Q: A tryptophan sits just before the Cys-Pro-Phe-Cys motif of this glutaredoxin-like protein, and an antibody Fv is modelled against that patch. These are the starting sequences.

Target: MSNHVTLYTTTWCPFCQRLTKALDRTNTPYTNIDVEQDLDAAAWVESVNDGNRVVPTVKYSDGTHATNPPASEVRRKLEELSS

Antibody: VH: QVQLQQSGAELVKPGASVKLSCKASGYTFTNFVMYWVKQRPGQGLEWIGEINSGSGETNFNEKFKSKATLTVDKSSSTAYMQLSSLTSEDSAVYYCTRFSYLWYWGQGTLVTVSA VL: DIQMTQSPASLSVSVGETVTITCRASENIGAFFAWYQQKQGKSPQLLVYAASRLADGVPSRFSGSGSGTQYSLKINSLQSEDFGSYYCQHHYGDYMTFGGGTKLEIK

A model of the two together, with the target as the first chain:
Amino acid sequence: MSNHVTLYTTTWCPFCQRLTKALDRTNTPYTNIDVEQDLDAAAWVESVNDGNRVVPTVKYSDGTHATNPPASEVRRKLEELSS
Amino acid sequence: QVQLQQSGAELVKPGASVKLSCKASGYTFTNFVMYWVKQRPGQGLEWIGEINSGSGETNFNEKFKSKATLTVDKSSSTAYMQLSSLTSEDSAVYYCTRFSYLWYWGQGTLVTVSA
Amino acid sequence: DIQMTQSPASLSVSVGETVTITCRASENIGAFFAWYQQKQGKSPQLLVYAASRLADGVPSRFSGSGSGTQYSLKINSLQSEDFGSYYCQHHYGDYMTFGGGTKLEIK
């Protein structure tokens, strides 16, 4: 499973739910990490969000990240990474 | 720390409009959605709508869709809500609130509509 | 629209008593659910998020429970600072709705 997209989420975040539903609708591949189950993931999310545990946060295979991006941005970035 | 600082109390006449502000600090404003909530004196909380501070996209409670207009100014990290055609039913405290991991609330702005 | 039915609307109780406030959602909302406390003249303050998780700084005498469509907030050994109003809230999907509130008053 080679995913360029990692979502950092919680099971109760409405924007996480909206993002995953939109990506699933277009069969966009991603790995999902629940930050409440992974302390290292939570720490990383905080490190890229001014010390705040903000979800959803997306990490890309090229080392870049985006906070609360729309699904269209994620799909566009995935296309760039897959070429 | 995340802070939401709302504009001061407003006393306005029926039929007028008012524009309320909510200035954000302590986070990257354009990465989040700002919500607006109404509370009439002695009553509960009503969701008005939301605006994505990055994209400008809005979503409203249908009850408020013709009453409220939501905008943002990215350069000042400020969200705005304009209420139009004011009536006594619009007299309330209005809160801005932001979801991140947890909800953060502004202190509220009292709007009083009086003839 | 997901409706939230909160009960009771008010309670008159004494310090030291145990209180339970309930909220029913018209649809399954899972853990997209929170409880707030609001003191007179102040903004709401988060008590419980994700249905059962205490926010930072909230005393352990508070507890949230429930899932699906039925949720409860319990306050054990009520203290004088606990009087005020309590609201449930869902944030499932693209909509947000609050319960009608519970005014908790000293007897």

How should I read what follows?

A: Every structure and binding effect is a prediction, however plausible, and none is measured. H: and L: mark the antibody's heavy and light chains, each numbered sequentially, while target residues have no prefix. Each candidate is compared with the working design, the best so far.

Q: L:Ala50, in CDR-L2, rests against that tryptophan, Trp12. What does L:Ala50Trp do?

A: Predicted affinity is lower. The candidate cannot be placed reliably on the target, so its contacts are unknown. A bulky indole may not fit where a methyl group meets Trp12.

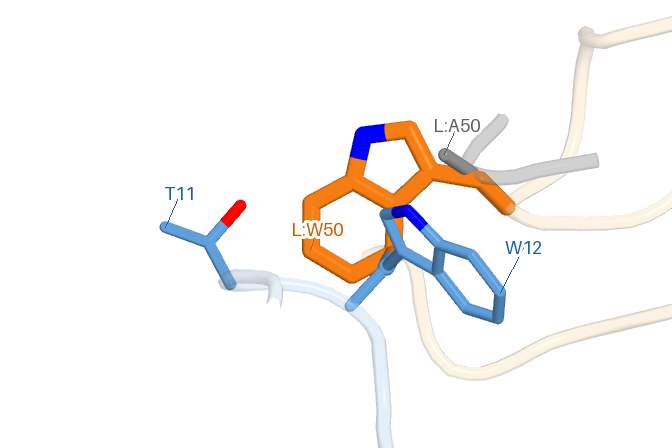
L:Ala50Trp beside Thr11 and Trp12, with the old side chain gray, the new one orange and target residues blue. Dashes in these pictures mark polar contacts in a single prediction; the description keeps to bonds found in a majority of the models.

Q: L:Phe32 covers Trp12, Cys13, Pro14 and Gln17, and L:Tyr92 also touches Gln17. What about L:Phe32Leu with L:Tyr92Leu?

A: This is a poorer predicted binder, again without a dependable pose. Leucine may cover that surface less well than a flat ring, but the two edits cannot be separated.

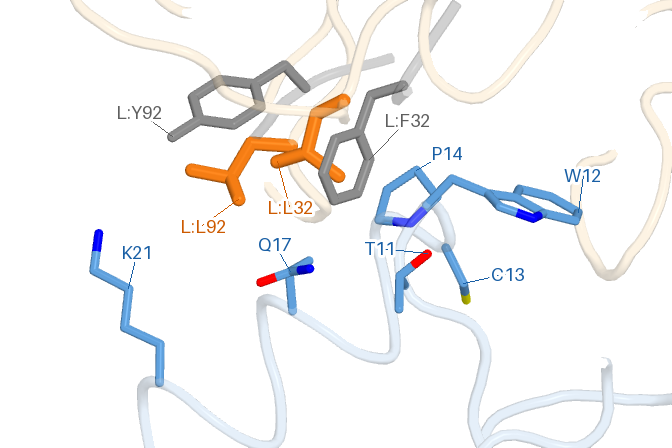
L:Phe32Leu and L:Tyr92Leu near Trp12, Cys13, Pro14 and Gln17.

Q: H:Ser53, in CDR-H2, has no lasting contact with the target. What follows from H:Ser53Pro?

A: Computed binding is essentially unchanged, so the edit is not kept. Proline makes no steady contact either, although H:Phe32 picks up one with Asn52.

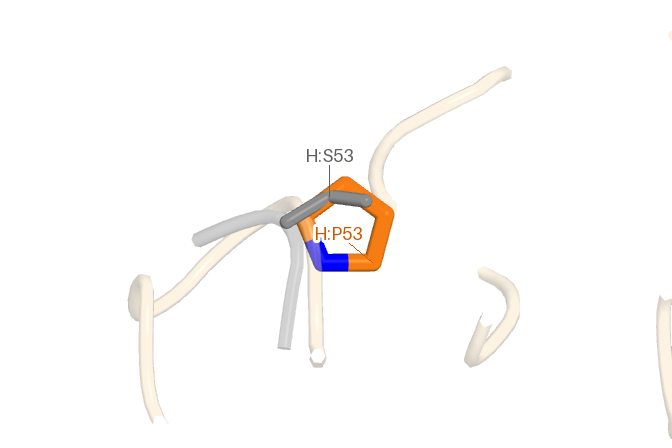
H:Ser53Pro, with no target residue close enough to draw.

Q: L:Asp94, in CDR-L3, forms a salt bridge with Arg18. How does L:Asp94Ser fare?

A: It is predicted to diminish binding, and the pose becomes uncertain. Serine probably offers Arg18 too little, having neither a charge nor much surface.

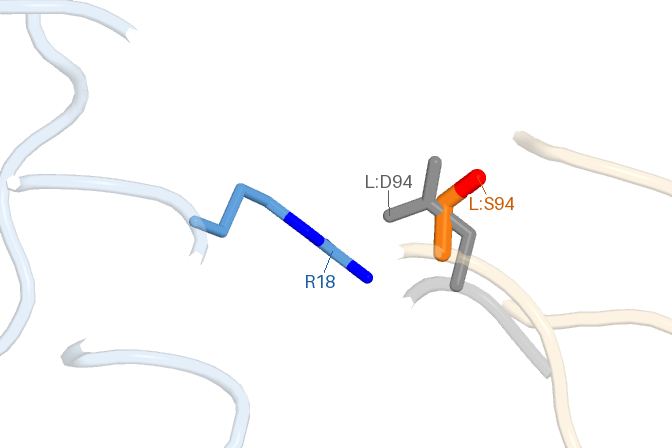
L:Asp94Ser next to Arg18.

Q: H:Asn31 touches Thr67 and hydrogen-bonds to Asn68 through its backbone. And H:Asn31Thr?

A: Predicted affinity is about the same. Threonine preserves both interactions, which makes sense for a backbone bond that needs no particular side chain. The starting antibody remains the working design.

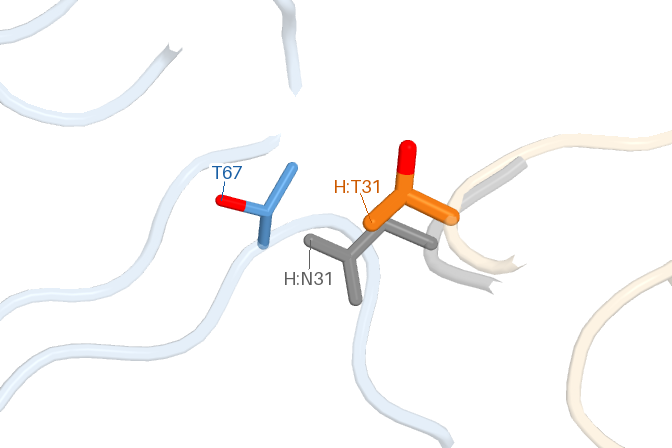
H:Asn31Thr next to Thr67.

Q: H:Val33 lies against Phe15, and L:Ala50 against Trp12. What if H:Val33Leu and L:Ala50Val come together?

A: Computed binding goes down, and no trustworthy pose emerges. Both edits add bulk beside a target ring, so crowding is plausible, though either could be responsible.

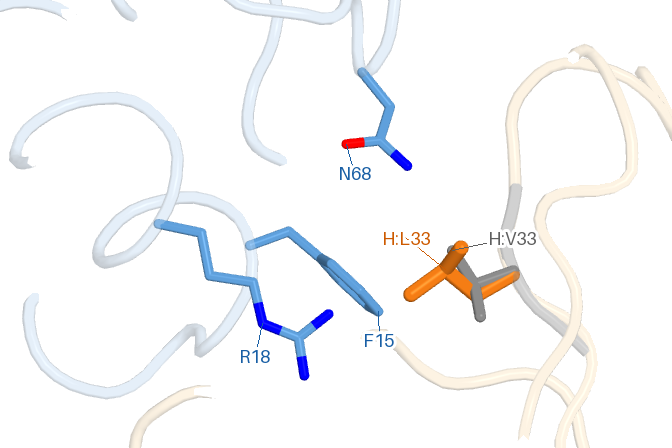
H:Val33Leu laid onto the earlier design's pose, with Phe15, Arg18 and Asn68.

Q: H:Phe32, in CDR-H1, leans on Val54. What comes of H:Phe32Leu?

A: The candidate is a better predicted binder and becomes the working design. Leucine only grazes Val54 and Asn68, but H:Ser100 now meets Val54 and forms a backbone-to-backbone hydrogen bond with Val55. The backbone of H:Gly26 also bonds to Asn52. Removing the ring may let CDR-H3 settle closer to this target loop.

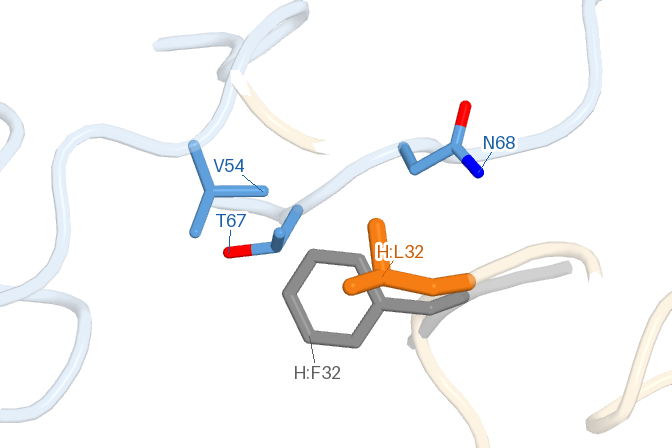
H:Phe32Leu among Val54, Thr67 and Asn68.

Q: H:Tyr101 contacts Thr10, Trp12 and Arg53, with side-chain hydrogen bonds to Glu36 and Arg53 and a backbone bond to Trp12. The backbone of L:Gly93 bonds to Gln17 and Arg18. What about H:Tyr101Phe with L:Gly93Ser?

A: Predicted affinity is lower. Phenylalanine fills much the same spot but makes none of the tyrosine's hydrogen bonds, while serine keeps the backbone bonds and adds one to Lys21. The missing hydroxyl is a reasonable suspect, though serine could also strain a loop suited to glycine.

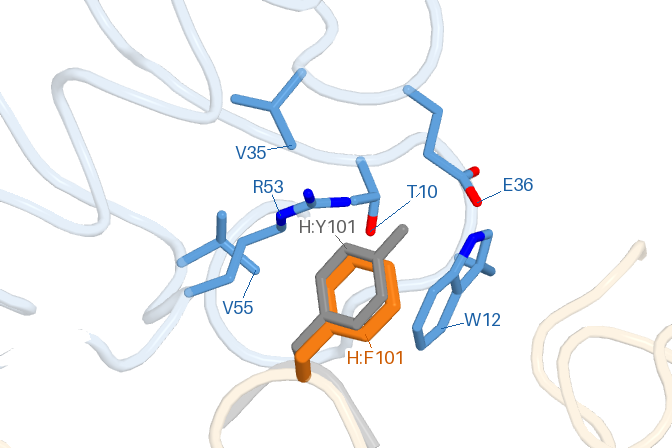
H:Tyr101Phe surrounded by Thr10, Trp12, Glu36 and Arg53.

Q: H:Glu50 makes another salt bridge to Arg18. What is the effect of H:Glu50Pro?

A: It is predicted to diminish binding. Proline has no steady target contact, H:Tyr35 leaves Phe15, and L:Gly93 loses its bond to Gln17, although L:His91 gains contact with Phe15. Losing the charge probably costs something, and proline may also distort the local backbone.

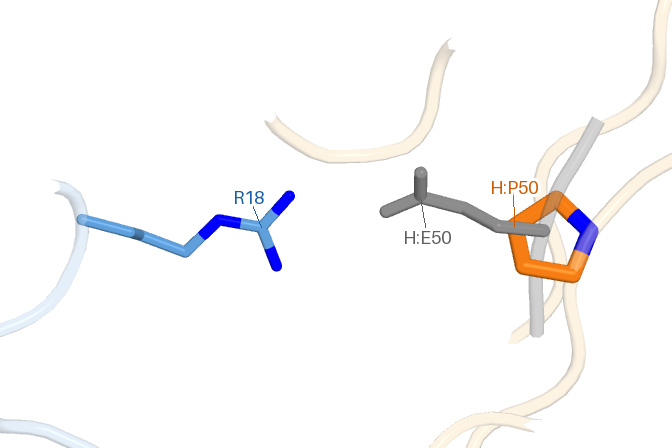
H:Glu50Pro near Arg18.

Q: H:Phe99, in CDR-H3, spans Trp12, Cys13, Pro14 and Phe15, while L:Tyr92 touches Gln17. How do H:Phe99Val and L:Tyr92Thr do together?

A: They make a poorer predicted binder. Valine reaches only Phe15, threonine just brushes Pro14 and Gln17, and H:Ser100 loses its hold on Val54 and Val55. Reduced cover over the hydrophobic motif seems the likelier cause, but neither edit appears alone.

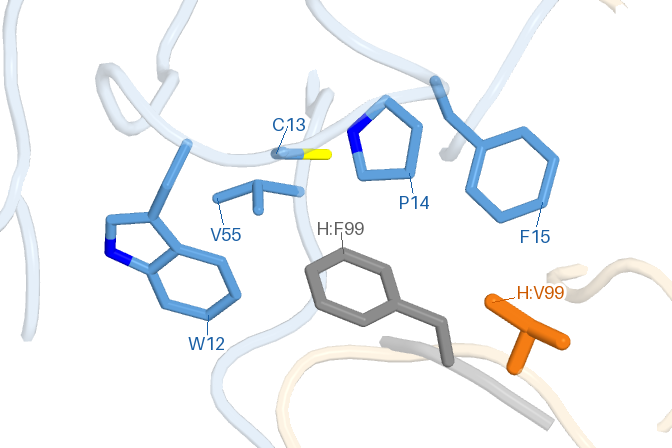
H:Phe99Val facing Trp12, Cys13, Pro14, Phe15 and Val55.

Q: H:Asn31 still touches Thr67 and bonds to Asn68. What does H:Asn31Leu change?

A: Computed binding stays about level, and the edit is left behind. Leucine retains both interactions, and L:Arg53 gains a packing contact with Glu36. Like threonine, it suggests that this position is tolerant.

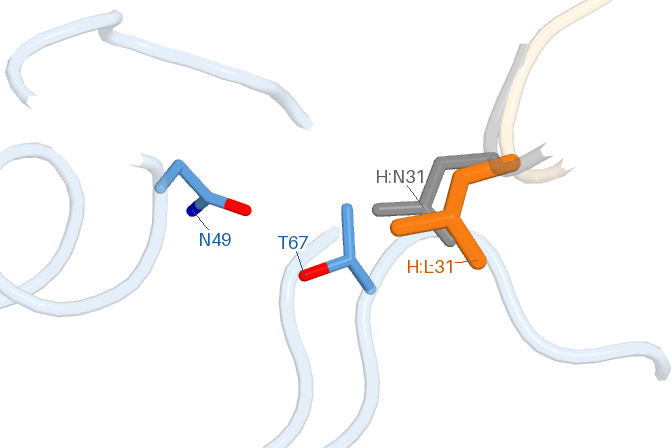
H:Asn31Leu near Asn49 and Thr67.

Q: L:Phe32 lies across Trp12, Cys13, Pro14 and Gln17, and L:Asp94 pairs with Arg18. What happens with L:Phe32Ser plus L:Asp94Tyr?

A: Predicted affinity is higher, and both edits enter the working design. Serine hydrogen-bonds to Gln17 and the Trp12 backbone, L:Ala31 now touches Trp12, and tyrosine lies against Arg18. An aromatic face can suit arginine's flat, charged tip, which may make up for the lost salt bridge. This candidate alone cannot say which edit helps.

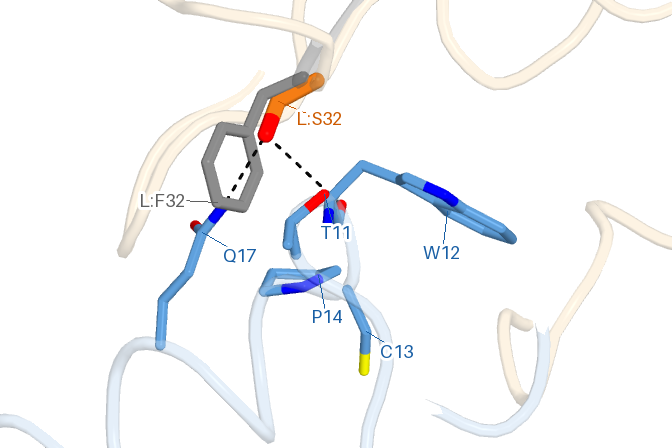
L:Phe32Ser beside Trp12, Cys13, Pro14 and Gln17.

Q: L:Ser32 now bonds to Trp12 and Gln17, and L:Tyr92 still touches Gln17. What about the reversal L:Ser32Phe, combined with L:Tyr92Gly?

A: Computed binding goes up sharply, making this the working design. The ring again covers Trp12, Cys13, Pro14 and Gln17, while glycine hardly reaches Gln17. H:Tyr35 gains a hydrogen bond to Arg18 and H:Tyr101 has its backbone bond to Trp12 again, though H:Asn31 no longer rests against Thr67. Glycine may give the ring room or relax CDR-L3, but the credit belongs to the pair.

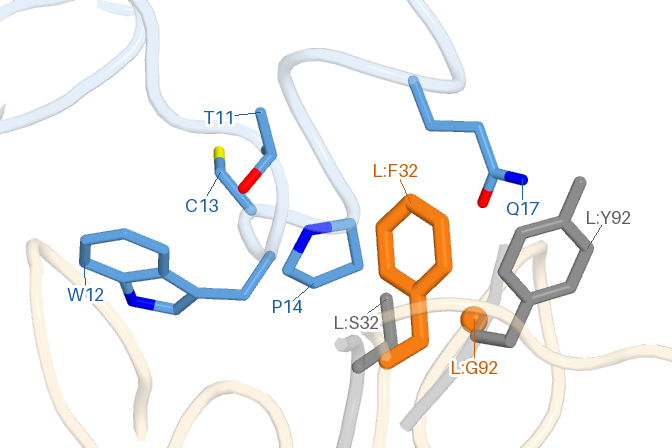
L:Ser32Phe and L:Tyr92Gly near Trp12, Cys13, Pro14 and Gln17.

Q: L:Tyr94 lies along Arg18. What does L:Tyr94Gly do?

A: It is predicted to diminish binding greatly. Glycine makes only glancing contact with Arg18, and the return of H:Asn31 to Thr67 does not compensate. Together with the earlier serine, this suggests that Arg18 needs a real partner here, either a charge or a broad ring.

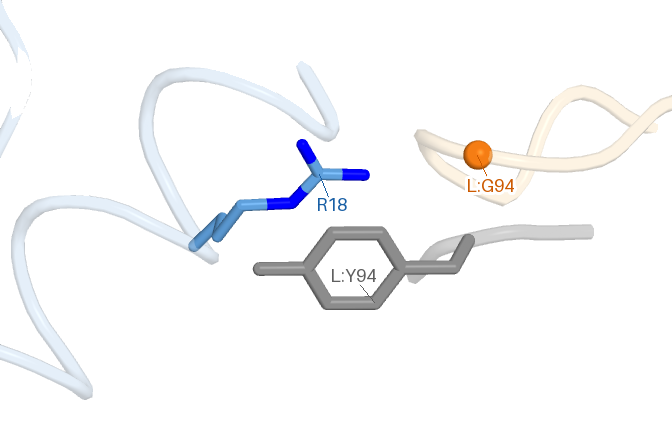
L:Tyr94Gly next to Arg18.

Q: L:Phe32 is back over Trp12, Cys13, Pro14 and Gln17. How does L:Phe32Asn compare?

A: The candidate is a far poorer predicted binder. Asparagine touches Pro14 and bonds to Gln17 but leaves Trp12 and Cys13. H:Glu50 and H:Tyr35 both lose Arg18, and H:Tyr35 also loses Phe15. Gains elsewhere, including a bond from H:Tyr101 to Glu36, do not offset this. The ring probably helps seat the whole interface, so the earlier gain with serine may have come from the accompanying L:Asp94Tyr.

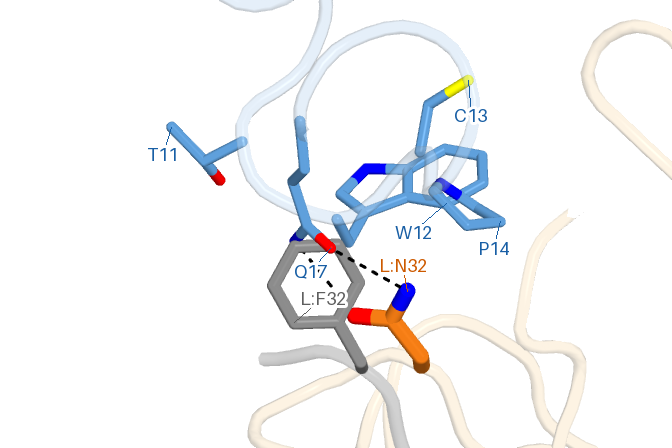
L:Phe32Asn beside Trp12, Cys13, Pro14 and Gln17.

Q: H:Tyr27 only skims Asp50 and Asn52. And H:Tyr27Phe?

A: Predicted affinity hardly moves, and the working design stands. Phenylalanine still skims Asn52, so the hydroxyl seems to matter little at this edge.

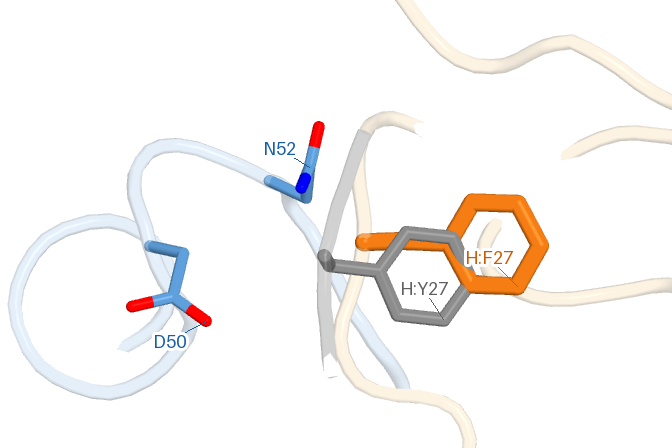
H:Tyr27Phe near Asp50 and Asn52.

Q: H:Tyr35 touches Phe15 and bonds to Arg18. H:Tyr101 contacts Thr10, Trp12, Val35 and Arg53, with a backbone bond to Trp12. What results from H:Tyr35Phe with H:Tyr101Leu?

A: Computed binding goes down steeply. Phenylalanine keeps Phe15 but cannot hydrogen-bond to Arg18. Leucine retains its interactions with Trp12 and Arg53 but misses Thr10 and Val35, and H:Ser100 loses its backbone bond to Val55. Both the lost hydroxyl and the reduced reach could contribute, in unknown shares.

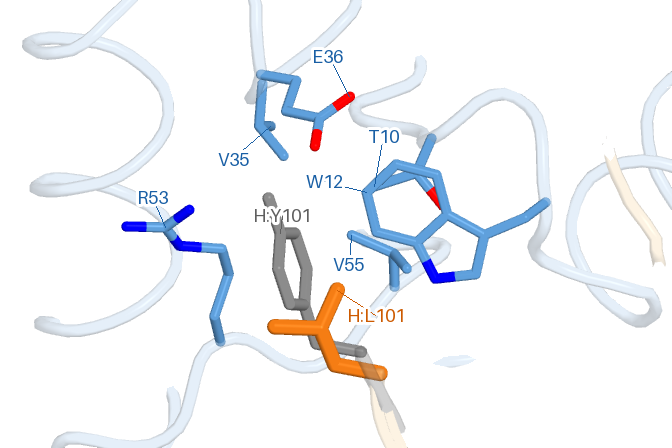
H:Tyr101Leu among Thr10, Trp12, Val35, Arg53 and Val55.

Q: Which design comes out best overall?

A: The one carrying H:Phe32Leu, L:Tyr92Gly and L:Asp94Tyr, with L:Phe32 restored. It is a far better predicted binder than the starting antibody, and its interface is modelled with confidence.

Final sequences: VH: QVQLQQSGAELVKPGASVKLSCKASGYTFTNLVMYWVKQRPGQGLEWIGEINSGSGETNFNEKFKSKATLTVDKSSSTAYMQLSSLTSEDSAVYYCTRFSYLWYWGQGTLVTVSA VL: DIQMTQSPASLSVSVGETVTITCRASENIGAFFAWYQQKQGKSPQLLVYAASRLADGVPSRFSGSGSGTQYSLKINSLQSEDFGSYYCQHHGGYYMTFGGGTKLEIK

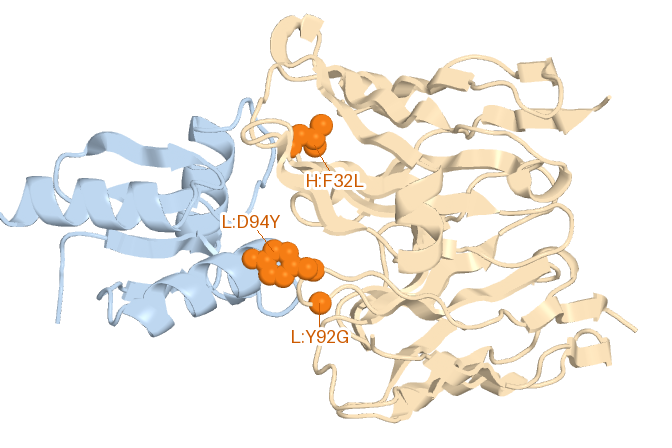
The whole final complex, with the target pale blue, the binder pale orange and side chains that differ from the start as orange spheres.

Q: What does this target want from a binder?

A: The predictions favor aromatic cover over the hydrophobic patch from Trp12 to Phe15, supplied by L:Phe32, H:Phe99 and H:Tyr101, with L:Tyr49 also against Trp12. The case is clearest for L:Phe32, since the heavy-chain rings change only in paired edits. Arg18 is best served by a mixture: a negative charge at H:Glu50, a hydroxyl at H:Tyr35, a ring at L:Tyr94 and the backbone of L:Gly93.

Elsewhere, less bulk is favored. Leucine at H:32 accompanies the backbone pairing of H:Ser100 with Val55, and glycine at L:92 does well alongside L:Phe32. The modest side chains of L:Ala50 and, less certainly, H:Val33 are best left in place, while H:27, H:31 and H:53 tolerate the edits tried without gaining from them.

The predictions argue against crowding Trp12 from L:50, shrinking the rings over the motif, and taking a partner from Arg18 without supplying another.